# Editing a minibinder against a Myceligenerans hydrolase

A tyrosine on one of the target's helices is the landmark of this site, with methionines and arginines nearby. The target is an alpha/beta hydrolase family protein from Myceligenerans, and the binder is a 68-residue minibinder. All structures and binding outcomes here are computed, not measured.

Target sequence: MTSLLTVASAVISADGTTIAMDRTGPDDASSVVVVVDGVLAHRPPSTLALARRLATPGDAGPGEPIATVRYDRRGRGASGFTPPYAVAREIDDLTAVLDAAGPAALVGMSTGAFLALRAAVELGERVTAVVVHRPRYDVADGGLHVWRHLVAAVESCVAEDDPGAAVELFLDVVGMPPEYVAGMRRRPSWSDLERHALTIAHDGRLVIEAAGALRGAGTPVAQRVHVVDDDPDALAEAVRAVSRACAR

Starting binder: GYKLLRKYSNGSMVISLLYDDDGKFYIKFADDDDDPDDFDEDNIYPLPPEMVEEMKDPVVLAGFYRLV

Backbone model:
């Protein structure tokens, strides 16, 4: 089925960083969405499953296929990284992605929601709407202070060539029991978490910068924001609803 | 045996929530390329009783993993 075909590609960000991406859905889809991954994630199977659902006409009734673009944020998966990190560099990445994809709604996953919301403010008509899935902008009740400590600690661990300690610290802060962390460490895929450990700090900086922005974002951005729980059917329906509202 | 309730992944590591015929719940850590029919028990852990009620809500499950 051509509508379920996933095509890999890449774009070059403003600073020369290669951003790997893929597209699922018909070439001529009238609606496009872009997924913005959360902490440690790089085009996980759950977002591919979402893309395939959106590329297929709705089961409950008529609906137009939606094409989905997924990309690896800088420093993750198949994308490059050019130091130093700044949220503005990730906005540049999204600009390049949206220039290739056309105007699109953004689906922000967890911490990726903060990047999506920031992009909606800064990129104007390139971003037609934002769907926020499981918005997590604090790790504990201590809020921004916990994130500031975590950012500093992760950066220190990585600077000392101990990315495993950075991942373990993050998992401890989010409440993962030590027995489960030990089980995760025994998996070969633990090396993937270590490879992405510094990006925990990148997401922490994103959350810290965005915390005030959500409260002071202003009416136009807030009116285009749809918040969705972690029900896959609800997420797909929210994306379809946003796409119907934008189609004329 | 074990039955799959939910699966989450960051793109490489996979976390599976399982249950058995007695209604007990488990968490399994795996790699993205693992055989989905292989239930190697070395990486299957019981969920603490205090967390069982939370597992009925997929939003709570995602919060437990906190990466997805």
């Amino acid at each position: 089925m051509t509508s379920l075909l996933t095509v890999a590609s890449a774009v070059i960000s403003a600073d020369g960083t290669t951003i790997a991406m893929d597209r699922t859905g018909p070439d001529d889809a009238s609606s496009v969405v872009v997924v913005v991954d959360g902490v440690l994630a790089h085009r996980p199977p759950s977002t591919l499953a979402l893309a395939r659902r959106l590329a297929t006409p709705g089961d409950a009734g008529p609906g137009e296929p939606i094409a989905t673009v997924r990309y690896d944020r800088r420093g993750r998966g198949a994308s490059g990284f050019t130091p130093p990190y700044a949220v503005a560099r990730e906005i540049d990445d999204l600009t390049a992605v949206l220039d290739a994809a056309g105007p699109a709604a953004l689906v922000g996953m967890s911490t990726g929601a903060f990047l999506a919301l920031r992009a909606a403010v800064e990129l104007g008509e390139r971003v037609t709407a934002v769907v926020v899935h499981r918005p997590r902008y604090d790790v504990a009740d201590g809020g921004l202070h916990v994130w500031r400590h975590l950012v500093a600690a992760v950066e220190s661990c990585v600077a000392e060539d101990d990315p495993g300690a950075a991942v373990e610290l993050f998992l401890d802060v989010v409440g993962m029991p030590p027995e489960y962390v030990a089980g995760m460490r025994r998996r070969p895929s633990w090396s993937d978490l270590e490879r992405h450990a510094l990006t925990i700090a990148h997401d922490g900086r994103l959350v810290i910068e965005a915390a005030g922005a959500l409260r002071g974002a202003g009416t136009p951005v807030a009116q285009r924001v749809h918040v969705v729980d972690d029900d896959p059917d609800a997420l797909a329906e929210a994306v379809r609803a946003v796409s119907r509202a934008c189609a004329r | 045996g074990y039955k799959l309730l939910r699966k989450y992944s960051n793109g490489s590591m996979v976390i599976s929530l399982l249950y058995d015929d007695d209604g007990k719940f488990y968490i399994k850590f795996a790699d993205d390329d693992d055989d989905p029919d292989d239930f190697d028990e070395d990486n299957i852990y019981p969920l603490p009783p205090e967390m069982v009620e939370e597992m009925k809500d997929p939003v709570v499950l995602a919060g437990f993993y906190r990466l997805v």

Each candidate is compared with the reference, the best design so far. Edits always name binder residues.

## 1. Candidate F29K

Is F29K expected to increase affinity for the target?

Prediction: No; a large decrease is expected.

Binder F29 rests against the landmark tyrosine, target Y180, along with G183, M184 and R187. With lysine, the model finds no reliable placement for the binder. A charged, flexible chain probably cannot replace a ring on this largely nonpolar patch.

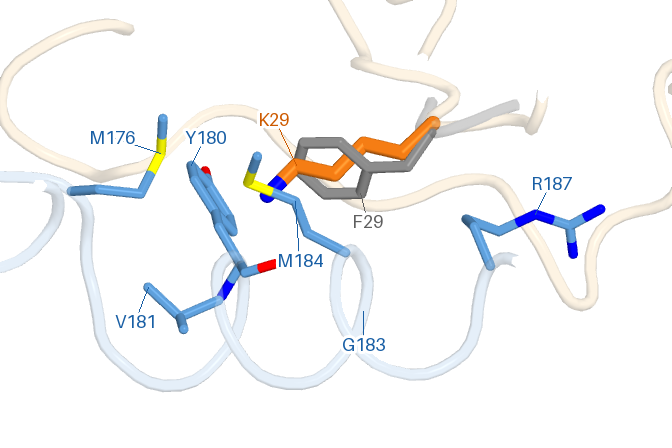
F29K overlaid on the reference pose, with the old side chain gray, the new one orange, and target residues including Y180, M184 and R187 blue. Dashes in these pictures mark polar contacts in a single prediction; the text follows the consensus of the predictions, so the two can differ.

## 2. Candidate F39D with M51E

Is this variant predicted to bind less or more avidly than the reference?

Prediction: About equally avidly.

Binder position 39 makes no lasting contact either way, and position 51 goes from none to grazing target Y180. The new charges seem too peripheral to matter, and neither is kept.

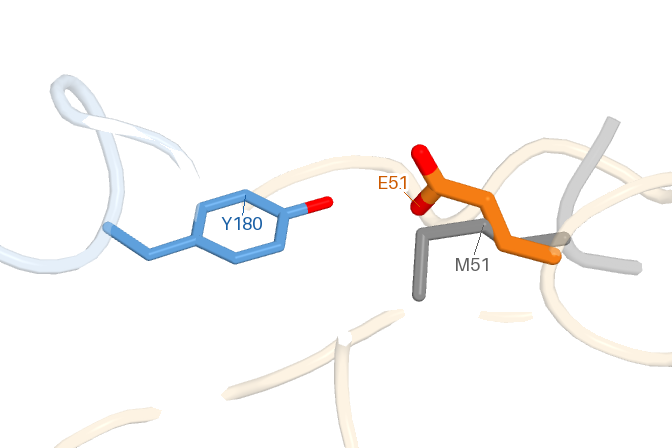
M51E beside target Y180.

## 3. Candidate Y45I

What is the computed binding verdict on Y45I?

Prediction: Unfavorable, with much weaker binding.

Binder Y45 lies against target Y180 and G183 and hydrogen-bonds to R186. Isoleucine leaves the binder's position uncertain, plausibly because it offers neither the broad ring nor the hydroxyl. Tyrosine stays.

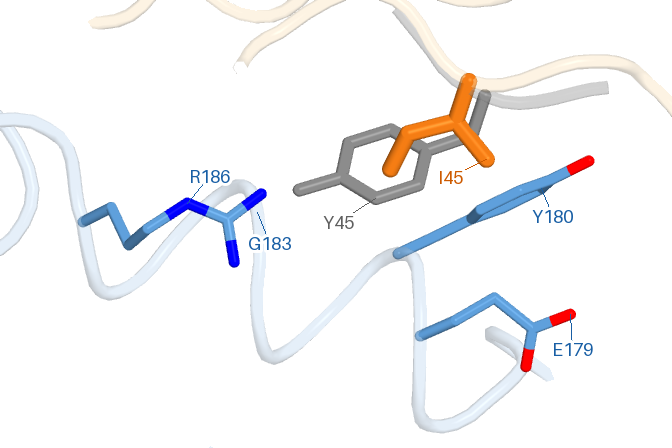
Y45I with target E179, Y180, G183 and R186.

## 4. Candidate D32Q with V60S

Might this variant be expected to bind more poorly?

Prediction: No; it should bind better.

Binder D32 only brushes target P45, whereas the longer, neutral glutamine settles against it. Binder position 60 has no consistent contact before or after. The pose also shifts, so neither edit can take sole credit. Both enter the reference.

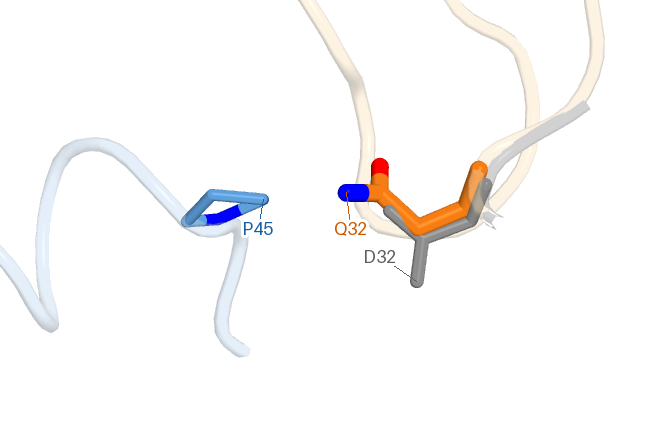
D32Q beside target P45.

## 5. Candidate N10D

Relative to the reference, would N10D be expected to raise or lower binding?

Prediction: Lower it sharply, most likely.

Binder N10 hydrogen-bonds to target D192 and the backbone of L40. Aspartate loses both bonds, though it touches L40 and A41 and keeps a backbone link to H42. Its charge may be repelled by D192. The shifted pose adds contact with target M176 but brings binder R66 near the similarly charged target R134. The edit is dropped.

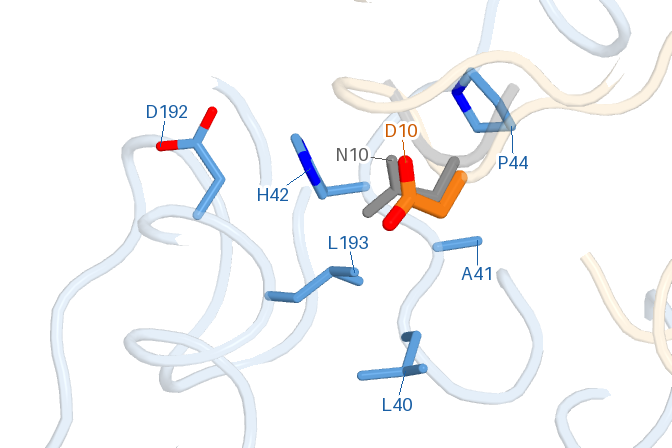
N10D among target L40, A41, H42 and D192.

## 6. Candidate I27R

Put plainly, is I27R predicted to help or harm binding?

Prediction: It harms binding greatly.

Binder I27 sits against target Y180, and with arginine no dependable complex emerges. A long, charged side chain is probably hard to accommodate in this nonpolar contact. The reference stands.

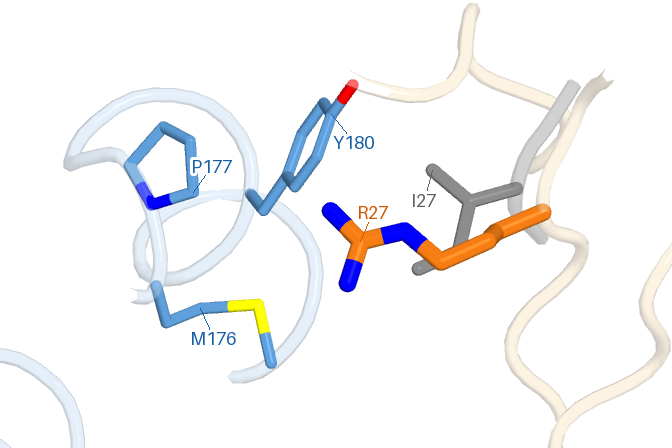
I27R overlaid on the reference pose, near target M176, P177 and Y180.

## 7. Candidate P58R

Is P58R expected to increase affinity?

Prediction: Yes, an increase is expected.

P58, in the binder's helix, has no stable target contact, and arginine only skims target R136 and Y137. The pose shifts, however: binder V59 meets target H133 and P135, and binder S12 replaces N10 in hydrogen-bonding to target D192. The gain may owe more to this repositioning, perhaps allowed by removing proline, than to arginine's own contacts. P58R is carried forward.

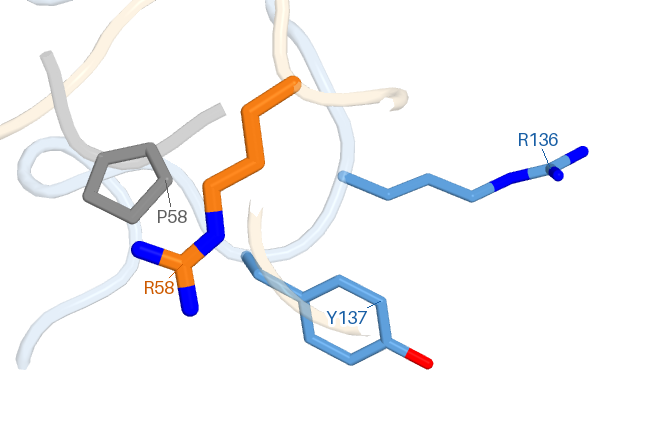
P58R near target R136 and Y137, with the previous binder overlaid on the new pose.

## 8. Candidate I15E with D31E

Should this pair be expected to bind less or more avidly?

Prediction: Far less avidly.

Binder E31 preserves the aspartate's contacts with target R187, P188 and S189, including the salt bridge and hydrogen bonds. Binder position 15 loses its light touch on target M184, and the pose moves, separating binder V59 from target H133 and P135. New contacts elsewhere apparently do not compensate. Charge near the nonpolar M184 is a plausible cause, but neither edit is tested alone. Both are dropped.

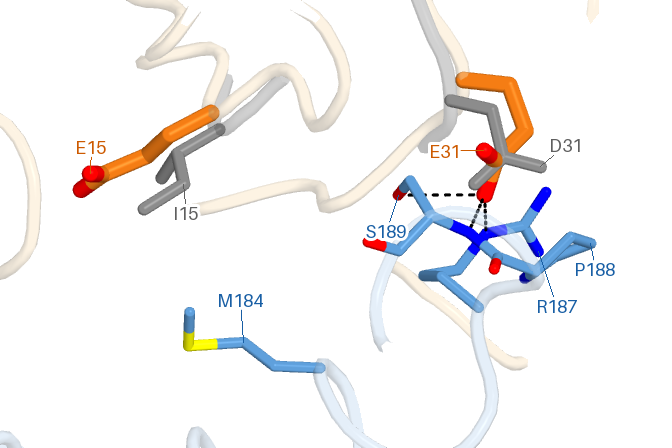
I15E and D31E with target M184, R187, P188 and S189.

## 9. Candidate L61N

What is the modelled binding verdict on L61N?

Prediction: Favorable, with stronger binding.

Binder L61 makes no persistent contact. Asparagine nestles against target R136, Y137 and V174, with a backbone hydrogen bond to Y137. Binder M55 also gains contact with target M176, P177 and Y180, while binder N10 loses its bonds to target L40 and H42. The small polar residue may let the helix sit more snugly along the target's loops. L61N joins the reference.

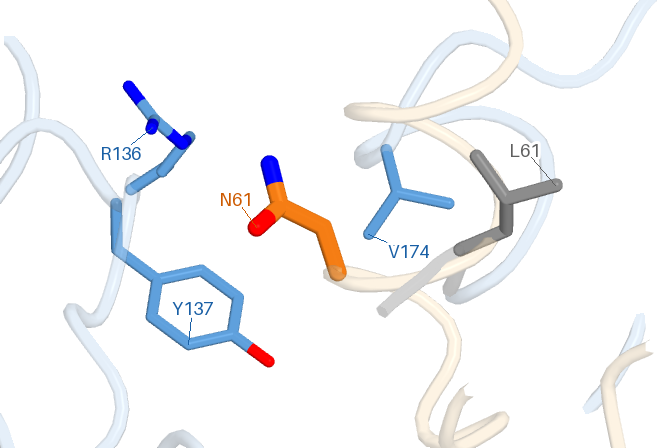
L61N with target R136, Y137 and V174, with the previous binder overlaid on the new pose.

## 10. Candidate G1M with R58H

Might these edits be expected to weaken binding?

Prediction: No; binding should be similar.

Binder position 1 stays out of the interface. H58 retains arginine's hydrogen bond to the backbone of target G175 and adds one to that of V174, suggesting that either side chain can serve here. The reference is unchanged.

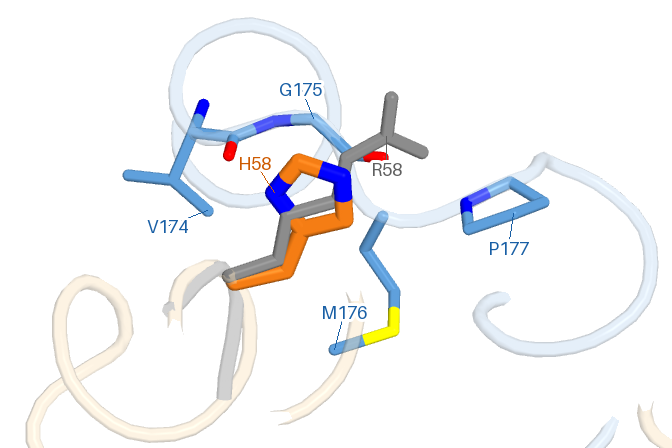
R58H beside target V174, G175, M176 and P177.

## 11. Candidate N43D with Y65F

Would this pair be expected to raise or lower binding?

Prediction: Neither; little change is likely.

Binder position 43 already touches target R187, and aspartate adds salt bridges to R186 and R187. Without the hydroxyl, binder F65 loses a hydrogen bond to the backbone of target G38, but its ring still meets A41 and M109. The effects may cancel, or both may be small. Neither edit is kept.

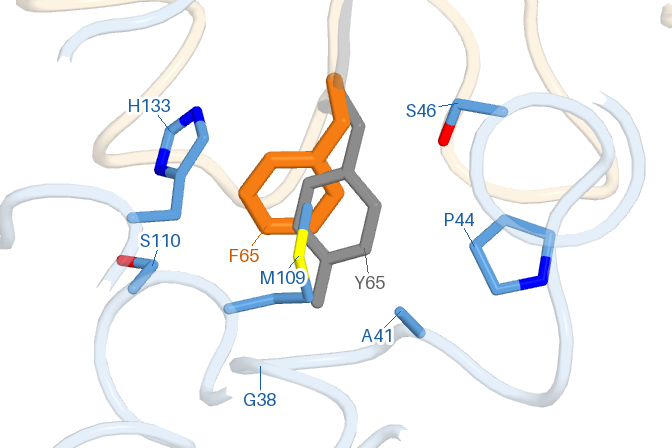
Y65F near target G38, A41, M109 and S110.

## 12. Candidate A30N with R66H

In plain terms, are these edits predicted to help or harm binding?

Prediction: Neither, really.

Binder position 30 grazes target R187 and S189 either way. H66 stays against target D230 and P232 but loses arginine's salt bridge to D230, while binder D40 gains one with target R187. The lost bridge seems dispensable in this combination. The reference stands.

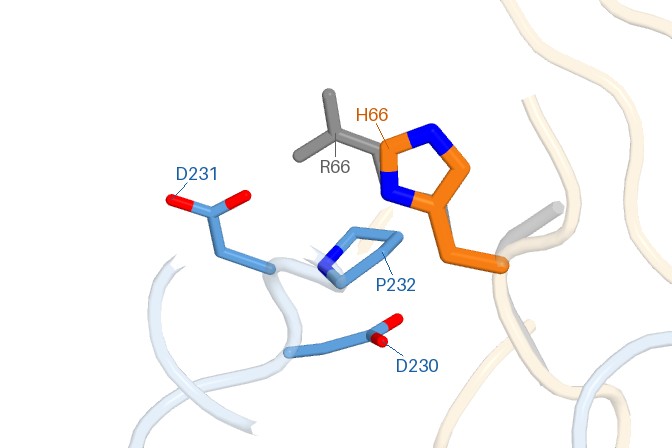
R66H with target D230, D231 and P232.

## 13. Candidate N43D

Is N43D alone expected to increase affinity?

Prediction: No; no real change is expected.

Simple contact with target R187 becomes a salt bridge. Binder D31 and D34 already pair with that arginine, so further negative charge may add little. Asparagine stays.

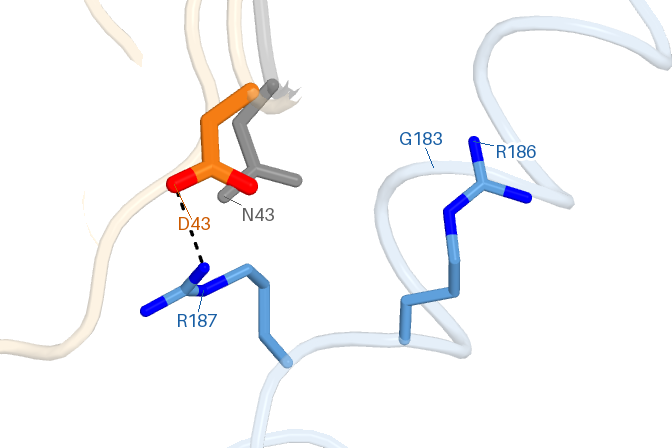
N43D near target G183, R186 and R187.

## 14. Candidate M55I

Is the M55I variant predicted to bind less or more avidly?

Prediction: About equally avidly.

Isoleucine keeps methionine's contacts with target M176 and Y180 and loses P177, which binder M51 picks up. Either hydrophobic side chain appears adequate, and the edit is not adopted.

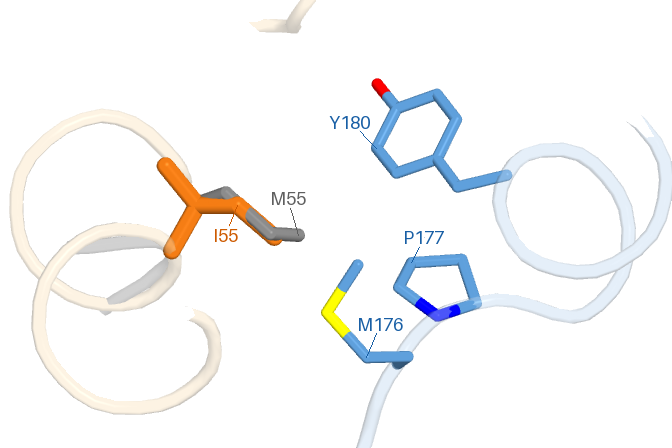
M55I beside target M176, P177 and Y180.

## 15. Candidate N10S with I27M

What is the computed binding verdict on this pair?

Prediction: Unfavorable, with weaker binding.

By now binder N10 only brushes the target loop around L40, as does serine, and binder M27 meets target Y180 as isoleucine does. Binder S9 gains hydrogen bonding to target S46, while binder S12 loses its packing against target D192. These contacts do not clearly explain the decline or single out either edit. Both are dropped.

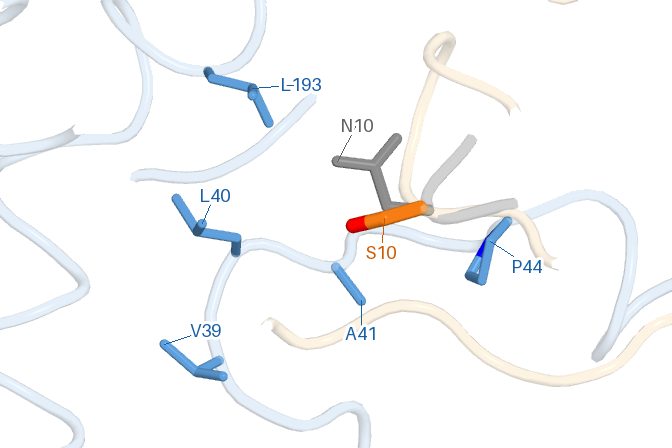
N10S near target V39, L40, A41 and P44.

## The resulting design

The best design carries D32Q, P58R, V60S and L61N. It is predicted to bind far better than the start, and its interface is modelled with confidence.

Final binder: GYKLLRKYSNGSMVISLLYDDDGKFYIKFADQDDDPDDFDEDNIYPLPPEMVEEMKDRVSNAGFYRLV

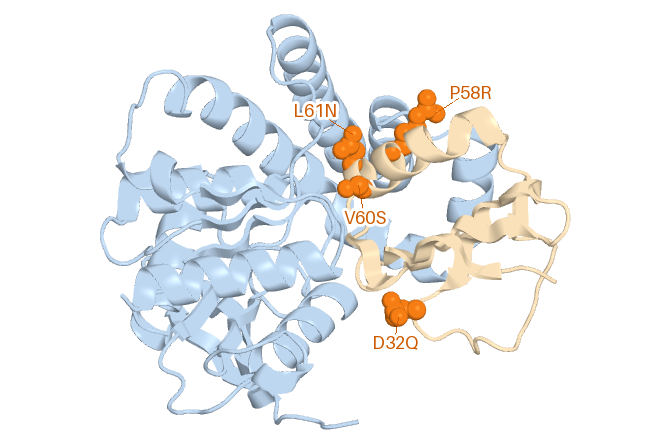
The whole final complex, with the target pale blue, the binder pale orange, and side chains that differ from the start as orange spheres.

## What this target wants

The predictions favor nonpolar cover around target Y180 and M184: aromatic rings at binder positions 29 and 45, isoleucine at 27, and methionine or isoleucine at 55. Binder M13 and L47 also line this patch, though neither is varied. At its edge, acidic binder D31 and D34 pair with target R187, and another acid at 43 brings no expected gain.

They also favor a binder helix seated along the target loops around Y137 and G175, with asparagine at 61 and a hydrogen-bond donor such as arginine or histidine at 58. Binder Q32, against target P45, is favored as a pair with S60.

The predictions argue against positive charge at binder positions 27 and 29, losing the ring at 45, and aspartate at 10 near target D192. They also disfavor the combinations I15E with D31E and N10S with I27M.